The binder covered a mostly helical surface of Cmr5, a protein of a type III-B CRISPR module from Aquimarina. The patch mixed hydrophobic and charged side chains and was bordered by loops. The binder was an 87-residue minibinder that met it mainly with its first and third helices. All structures and changes in binding described here were computed, not measured.

Target sequence: MSTTFSLMVKQIISEGGTDAIPNPARSGYLCKPRDFLSELIRLVSMMQVMKIGVGSEIADIKNKLEIANQSPVIKQSDDRLYNLMEAAIHRITNICLEEGERSQANNEKQLSETYAWAIAGCKLFLEYIASIE

Starting binder sequence, the initial lead: MSLKEKFNKLFDRLIELKEELNNSDDEEEDEEILEEAEEIMEELEEIIEVIIKHGHHGYHFMYFWFKMAKAILKSFKEQIKERKKKK

Computed backbone of the complex, before any changes:
Amino acid sequence: MSTTFSLMVKQIISEGGTDAIPNPARSGYLCKPRDFLSELIRLVSMMQVMKIGVGSEIADIKNKLEIANQSPVIKQSDDRLYNLMEAAIHRITNICLEEGERSQANNEKQLSETYAWAIAGCKLFLEYIASIE
Amino acid sequence: MSLKEKFNKLFDRLIELKEELNNSDDEEEDEEILEEAEEIMEELEEIIEVIIKHGHHGYHFMYFWFKMAKAILKSFKEQIKERKKKK
């Protein structure tokens, strides 16, 4: 069960390096962290409506991201925004790892696939943001 | 409206539909929500095919989000199926 989820995550991450799935680290249109903030908020909003993780923890992550999105000072500071987004991404990854293993063990395949893609997405976001600095 | 903007609007609508489904207790409403979600998925698929065919820059996040949309649609179907079992 846990082996099956781990293999799914590895396969999805490996596909990120194939010609069929775009690799953002190779894109000539990499943007600043602020260009991905709305994408990360969208991921967290999806997790919230899908009841992924502990509701108060997801709401906390979303609130911090939305405060940053509404603050010109934070949004224009690449270092501050990167650190805030990196922390959120790590929290999201940990939630998805725990819930992905649980959902796979409970034969909730669609939910476990969603977790695996979220983890893969988080890794892509980190690669994108890190390549800017 | 660009294809990226249209894709994002459709995806955001999909998230709204999931929230509506979470708050729904009416089978007819549930099926109406699923029907709209499936129509959205068809539009997203059409957009992705155009983006890939023409080699548009920046499609890598849209492809990722397309895969997420597919997973979300499966979640709609599973949620509705489980509600029917409880009735």

Mutations always refer to the binder, and each variant was built on and compared with the current lead.

W65V+K67D was predicted to have lower affinity for the target than the starting design. Binder W65 had hydrogen-bonded to target E39 and lain against R42 and L43, while binder K67 rested on target W117. The variant could not be placed reliably, but both shorter side chains probably left surface uncovered.

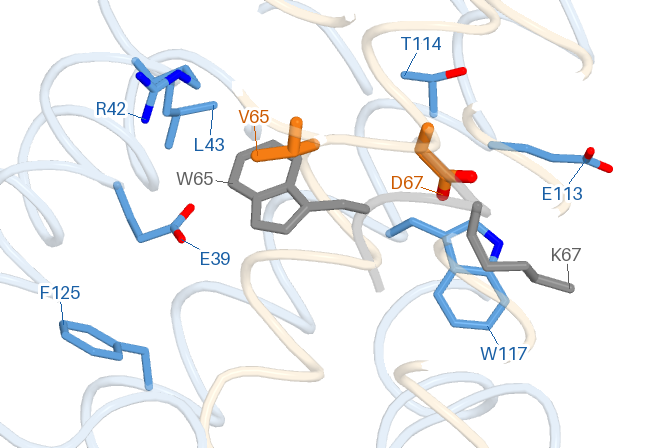
W65V+K67D near target E39, R42, L43 and W117, with old side chains in gray, new ones in orange and target residues in blue. Here and below, any dashes link polar atoms that lie close in one sampled model; a bond that most other predictions lack is treated as absent in the text.

F64H+M68K brought a large predicted loss of affinity. Binder F64 had covered target W117 and G121, and binder M68 had touched target M46 and W117. No dependable complex emerged, though burying a lysine charge among these nonpolar residues would plausibly be costly.

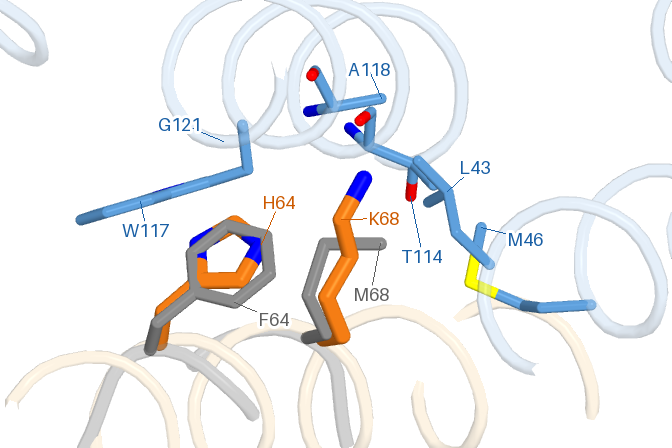
F64H+M68K laid onto the earlier pose, near target M46, W117 and G121.

With N22V+Y63D, the modeling suggested looser binding. Valine could not make the side-chain hydrogen bond that binder N22 had offered the backbone of target V49. Binder Y63 had only grazed target A20, and with the variant's position uncertain, its share of the loss was unclear.

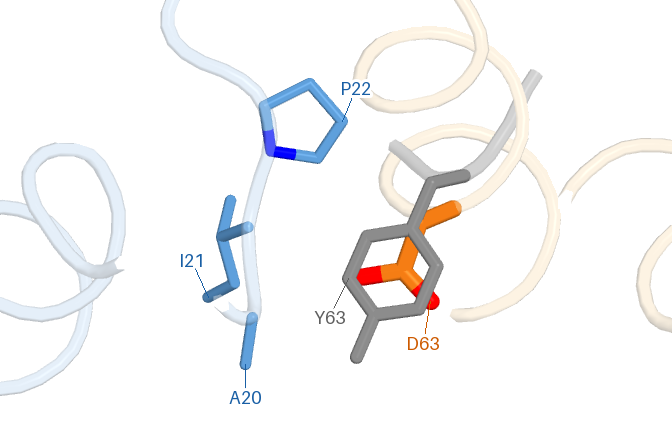
Y63D laid onto the earlier pose, beside target A20, I21 and P22.

Introduced into the binder, I15L+F64L left predicted affinity about level, and the lead stayed. Binder L15 kept the contact with target V49 and added M46, while binder L64 still covered target W117 and G121. Position 64 apparently did not require an aromatic ring.

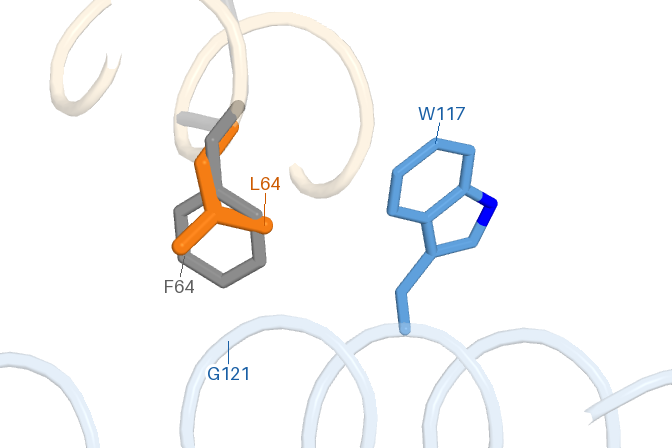
F64L beside target W117 and G121.

K4M+K67W was predicted to bind far more weakly than the lead. Binder K4 had been just within reach of target E39, and binder K67 had lain on target W117. The variant had no trustworthy pose, so whether lost positive charge or added bulk mattered more remained open.

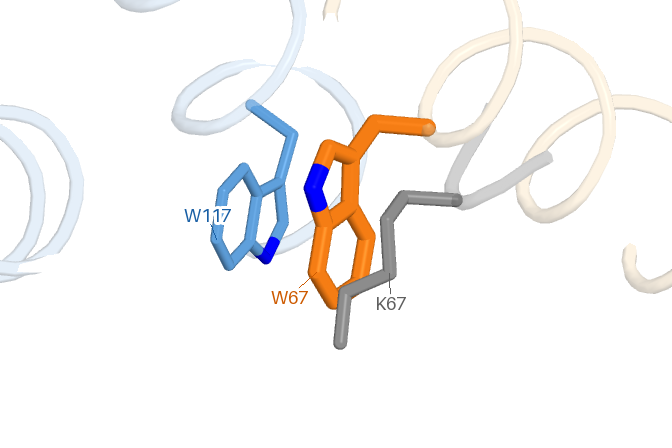
K67W beside target W117.

For I15D+E19A, computed affinity appeared much lower. Binder I15 had sat against target V49, which binder E19 only brushed. The model gave no firm placement, but a carboxylate facing a valine was the likelier problem, since it would shed water without finding a partner.

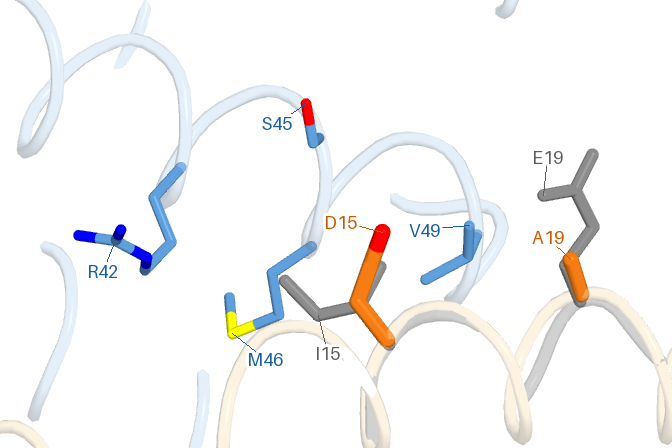
I15D+E19A laid onto the earlier pose, near target S45, M46 and V49.

N8F+D12E+Y63F gave a predicted drop in affinity. Binder N8 had touched target R42, binder D12 had formed a salt bridge with it, and binder Y63 had been peripheral. A new ring and a longer acid may have disturbed the fit around R42, although no reliable structure showed this.

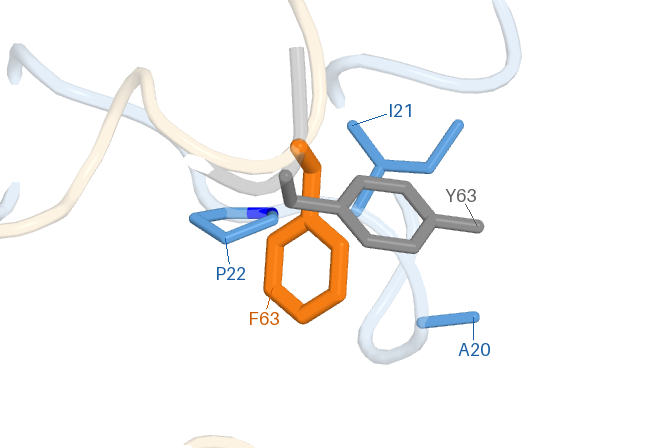
Y63F laid onto the earlier pose, beside target A20, I21 and P22.

The model indicated that K4R+F11Y loosened binding. Binder K4 had made marginal contact with target E39, and binder F11 had leaned on target R42. Both mutations were chemically mild, and without a settled pose the contacts did not explain the loss.

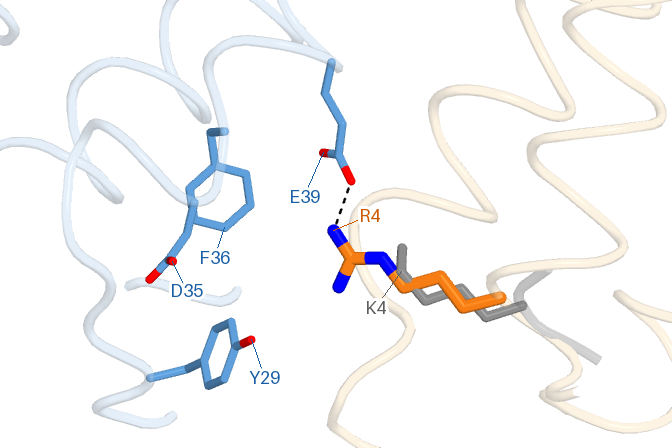
K4R near target Y29, D35, F36 and E39.

H57V+K67Y+M68H severely compromised predicted affinity. Binder H57, in a loop, had touched target Y29, while binder K67 and M68 both met target W117. The new arrangement was unresolved, but this second polar replacement of M68 hinted that the site preferred a flexible, nonpolar chain.

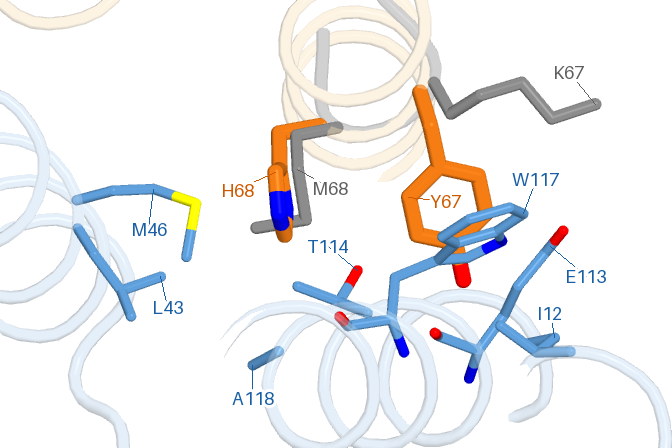
M68H+K67Y laid onto the earlier pose, near target L43, M46 and W117.

Against the lead, F11E+W65Y was expected to bind more weakly. Binder Y65 hydrogen-bonded to both the side chain and backbone of target E39, but binder E11 hardly reached target R42 and M46. The binder shifted, losing its N22 bond to target V49 and its M68 contact with target W117. The extra hydrogen bond apparently did not make up for these losses.

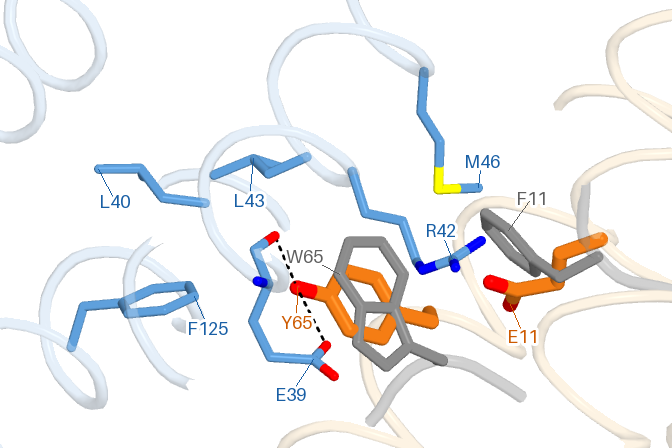
W65Y+F11E near target E39, R42, L43 and M46.

I52K+F64N+W65F showed higher predicted affinity and became the current lead. Binder N64 stayed against target W117 and hydrogen-bonded to its backbone. Binder F65 gave up the bond to target E39 but kept R42 and L43, while binder K52, on the second helix, made no lasting target contact. Binder F11 gained target M46, and binder M68 traded M46 for L43. A smaller ring beside a polar anchor may have seated the helix better, though no mutation was tested alone.

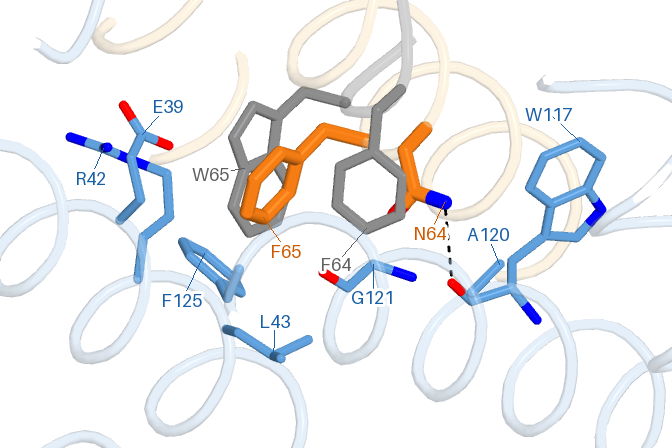
W65F+F64N near target R42, L43, W117 and G121.

D12W+A71T produced a steep fall in computed affinity. Tryptophan removed the charge with which binder D12 had paired with target R42. Threonine put a branched side chain, less suited to a helix, where binder A71 had met target T114. Either could have contributed, and no credible pose separated them.

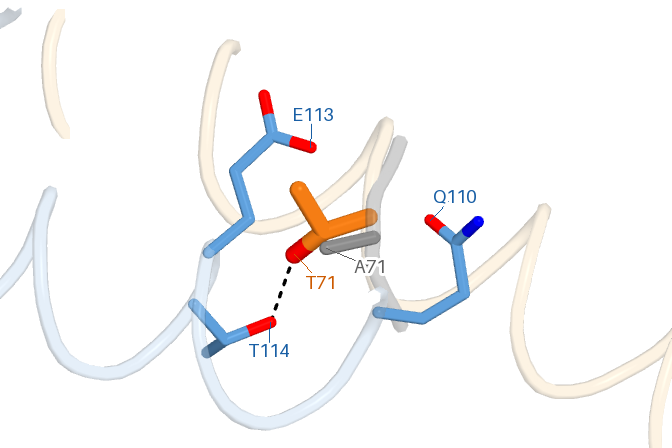
A71T near target Q110, E113 and T114.

The modeled complex suggested that F11Y+K74Y greatly loosened binding. Binder Y74 added a hydrogen bond to target Q110, but binder Y11 kept only target R42 and lost M46. The salt bridge from binder K4 to target E39 also disappeared. Both variants carrying Y11 had lost ground, so a hydroxyl there may have fitted poorly.

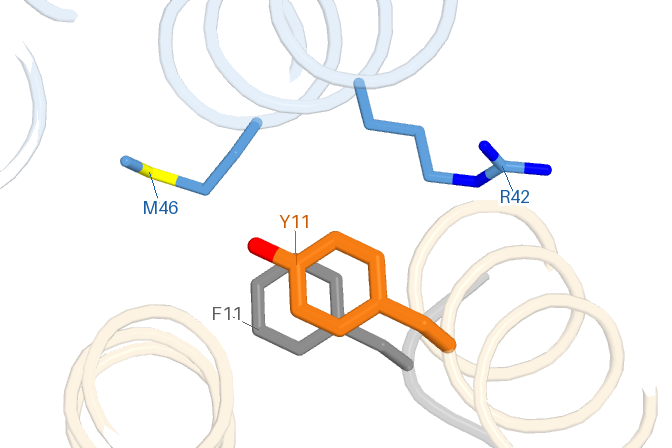
F11Y beside target R42 and M46.

Placed in the lead, Y63R+F65I sharply reduced predicted affinity. Binder Y63, which now lay on target W117, gave way to an arginine that formed a salt bridge with target D19. Binder I65 lost the hold that phenylalanine had on target R42 and L43. Like valine earlier, it probably lacked the reach of a ring.

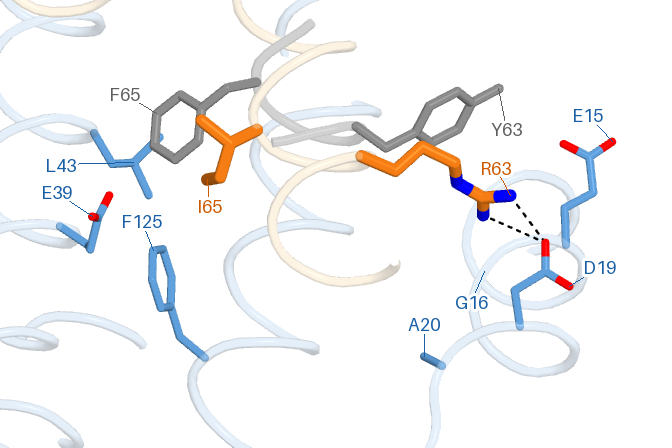
Y63R+F65I near target E15, D19, E39 and L43.

N8R+A71L was predicted to bind more tightly and took over as the current lead. Binder N8 had touched only target R42. R8 also reached target Y29, hydrogen-bonded to its backbone and formed a salt bridge with E39, as binder K4 lost its own. Binder L71 added target E113 to the T114 contact and made a backbone hydrogen bond to Q110. Together, these gains seemed to outweigh placing R8 near the like charge of target R42.

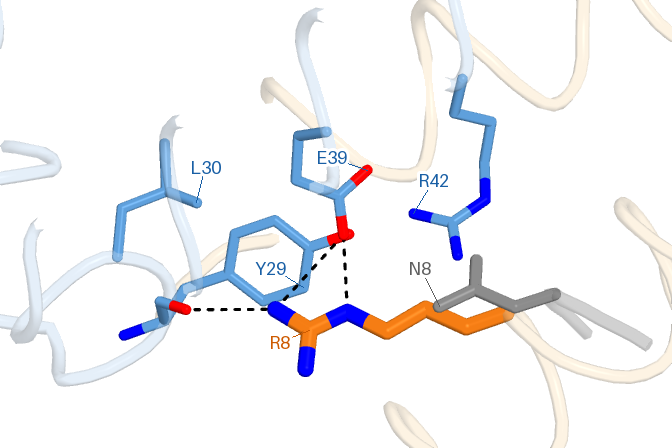
N8R among target Y29, L30, E39 and R42.

F11I+E20R appeared to raise computed affinity again and became the current lead. Binder I11 touched target R42 and M46 as phenylalanine had, and position 20 stayed off the interface. Binder K18 gained a hydrogen bond to the backbone of target V49, although binder I15 lost contact with that residue. Binder N22 reached target K51, and binder F65 reached target M46. The smaller isoleucine may have let its neighbors settle, but an effect of the charge reversal could not be excluded.

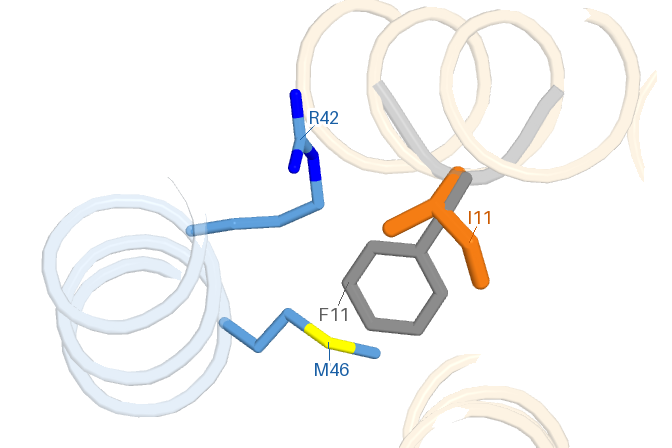
F11I beside target R42 and M46.

K18N+M62T+N64L resulted in a predicted affinity loss. Binder K18 and N22 had both bonded to the backbone of target V49, and both bonds vanished. Binder T62 lost the methionine's contact with target Y29, and binder L64 touched target G121 but could not bond to W117. Leucine had been tolerated at 64 in the starting design, so the decline probably reflected the combined loss of anchors.

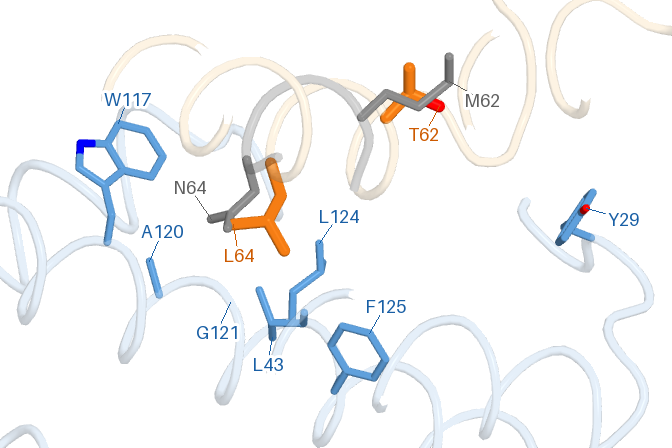
N64L+M62T near target Y29, W117 and G121.

In the model, A69D+K74R loosened binding considerably. Binder A69 had skimmed target M46, whereas D69 found no stable partner. Binder R74 left target Q110 and only brushed L111. The binder moved, losing contacts with target Y29 and its K18 bond to target V49, perhaps because a charge so near target M46 was unwelcome.

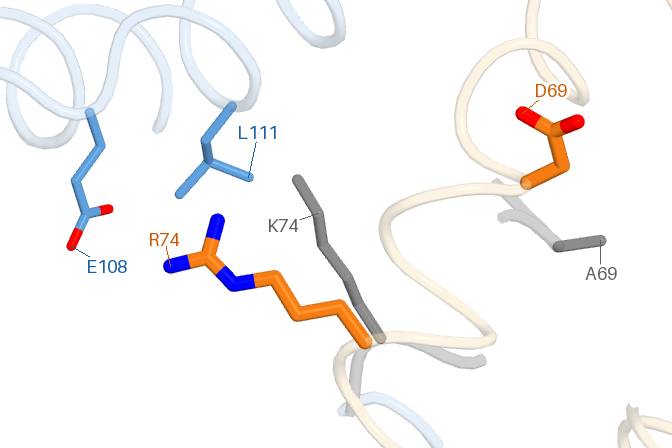
K74R+A69D near target E108 and L111, with the old binder laid onto the new pose.

With F61L+E78W, predicted affinity was roughly conserved, and the lead was kept. Binder L61 met the same target residues as phenylalanine: Y29, L30, L124 and F125. Binder W78 lost the glutamate's hydrogen bond to target Q110, which suggested that this bond was dispensable.

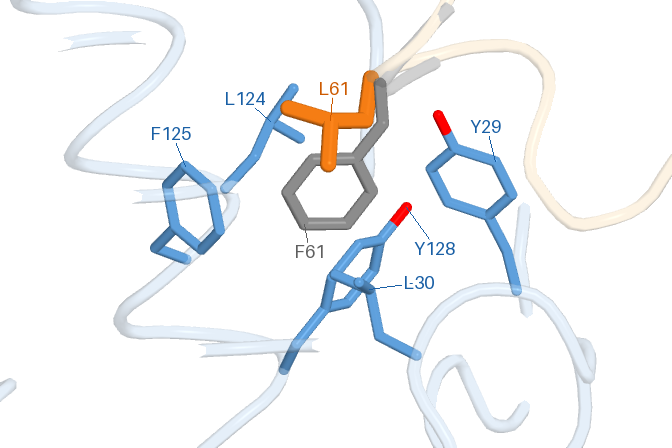
F61L among target Y29, L30, L124, F125 and Y128.

The best design overall carried I52K+F64N+W65F, N8R+A71L and F11I+E20R. It was predicted to bind far better than the start, with a confidently modeled interface.

Final binder sequence: MSLKEKFRKLIDRLIELKERLNNSDDEEEDEEILEEAEEIMEELEEIIEVIKKHGHHGYHFMYNFFKMAKLILKSFKEQIKERKKKK

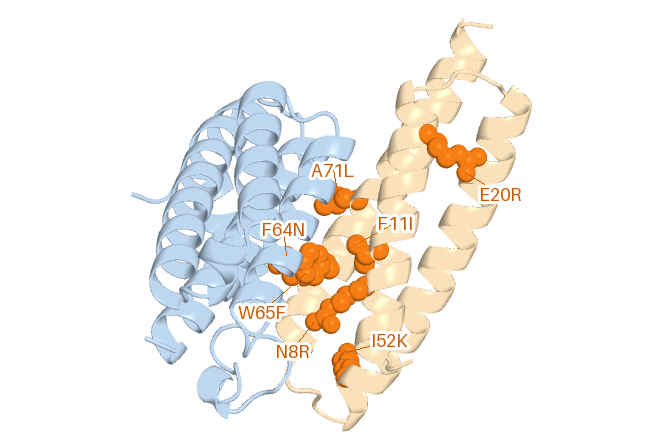
The final complex, with the target in pale blue, the binder in pale orange and side chains that differ from the start as orange spheres.

The predictions favored a nonpolar center over target L43, M46 and W117, supplied by phenylalanine at binder position 65 and methionine at 68. Around it, they favored isoleucine at 11 near target M46, isoleucine or leucine at 15, and leucine at 71 over target T114. Either phenylalanine or leucine served at 61, against target Y29, L30, L124 and F125.

They also favored specific polar partners: binder R8 for target E39, binder D12 for target R42, and binder K67 for target E15 and W117. Binder N64 bonded to the backbone of target W117, and binder K18 and N22 to that of target V49. Binder Y63 and K74 were retained against target W117 and Q110, respectively.

Because mutations always came in groups, these preferences remained inferences. The predictions argued against acids at binder positions 11, 15 and 69, polar residues at 68, valine or isoleucine at 65, tyrosine at 11, and aromatic rings at 67. They favored adding hydrogen bonds and salt bridges only where the nonpolar contacts around them largely survived.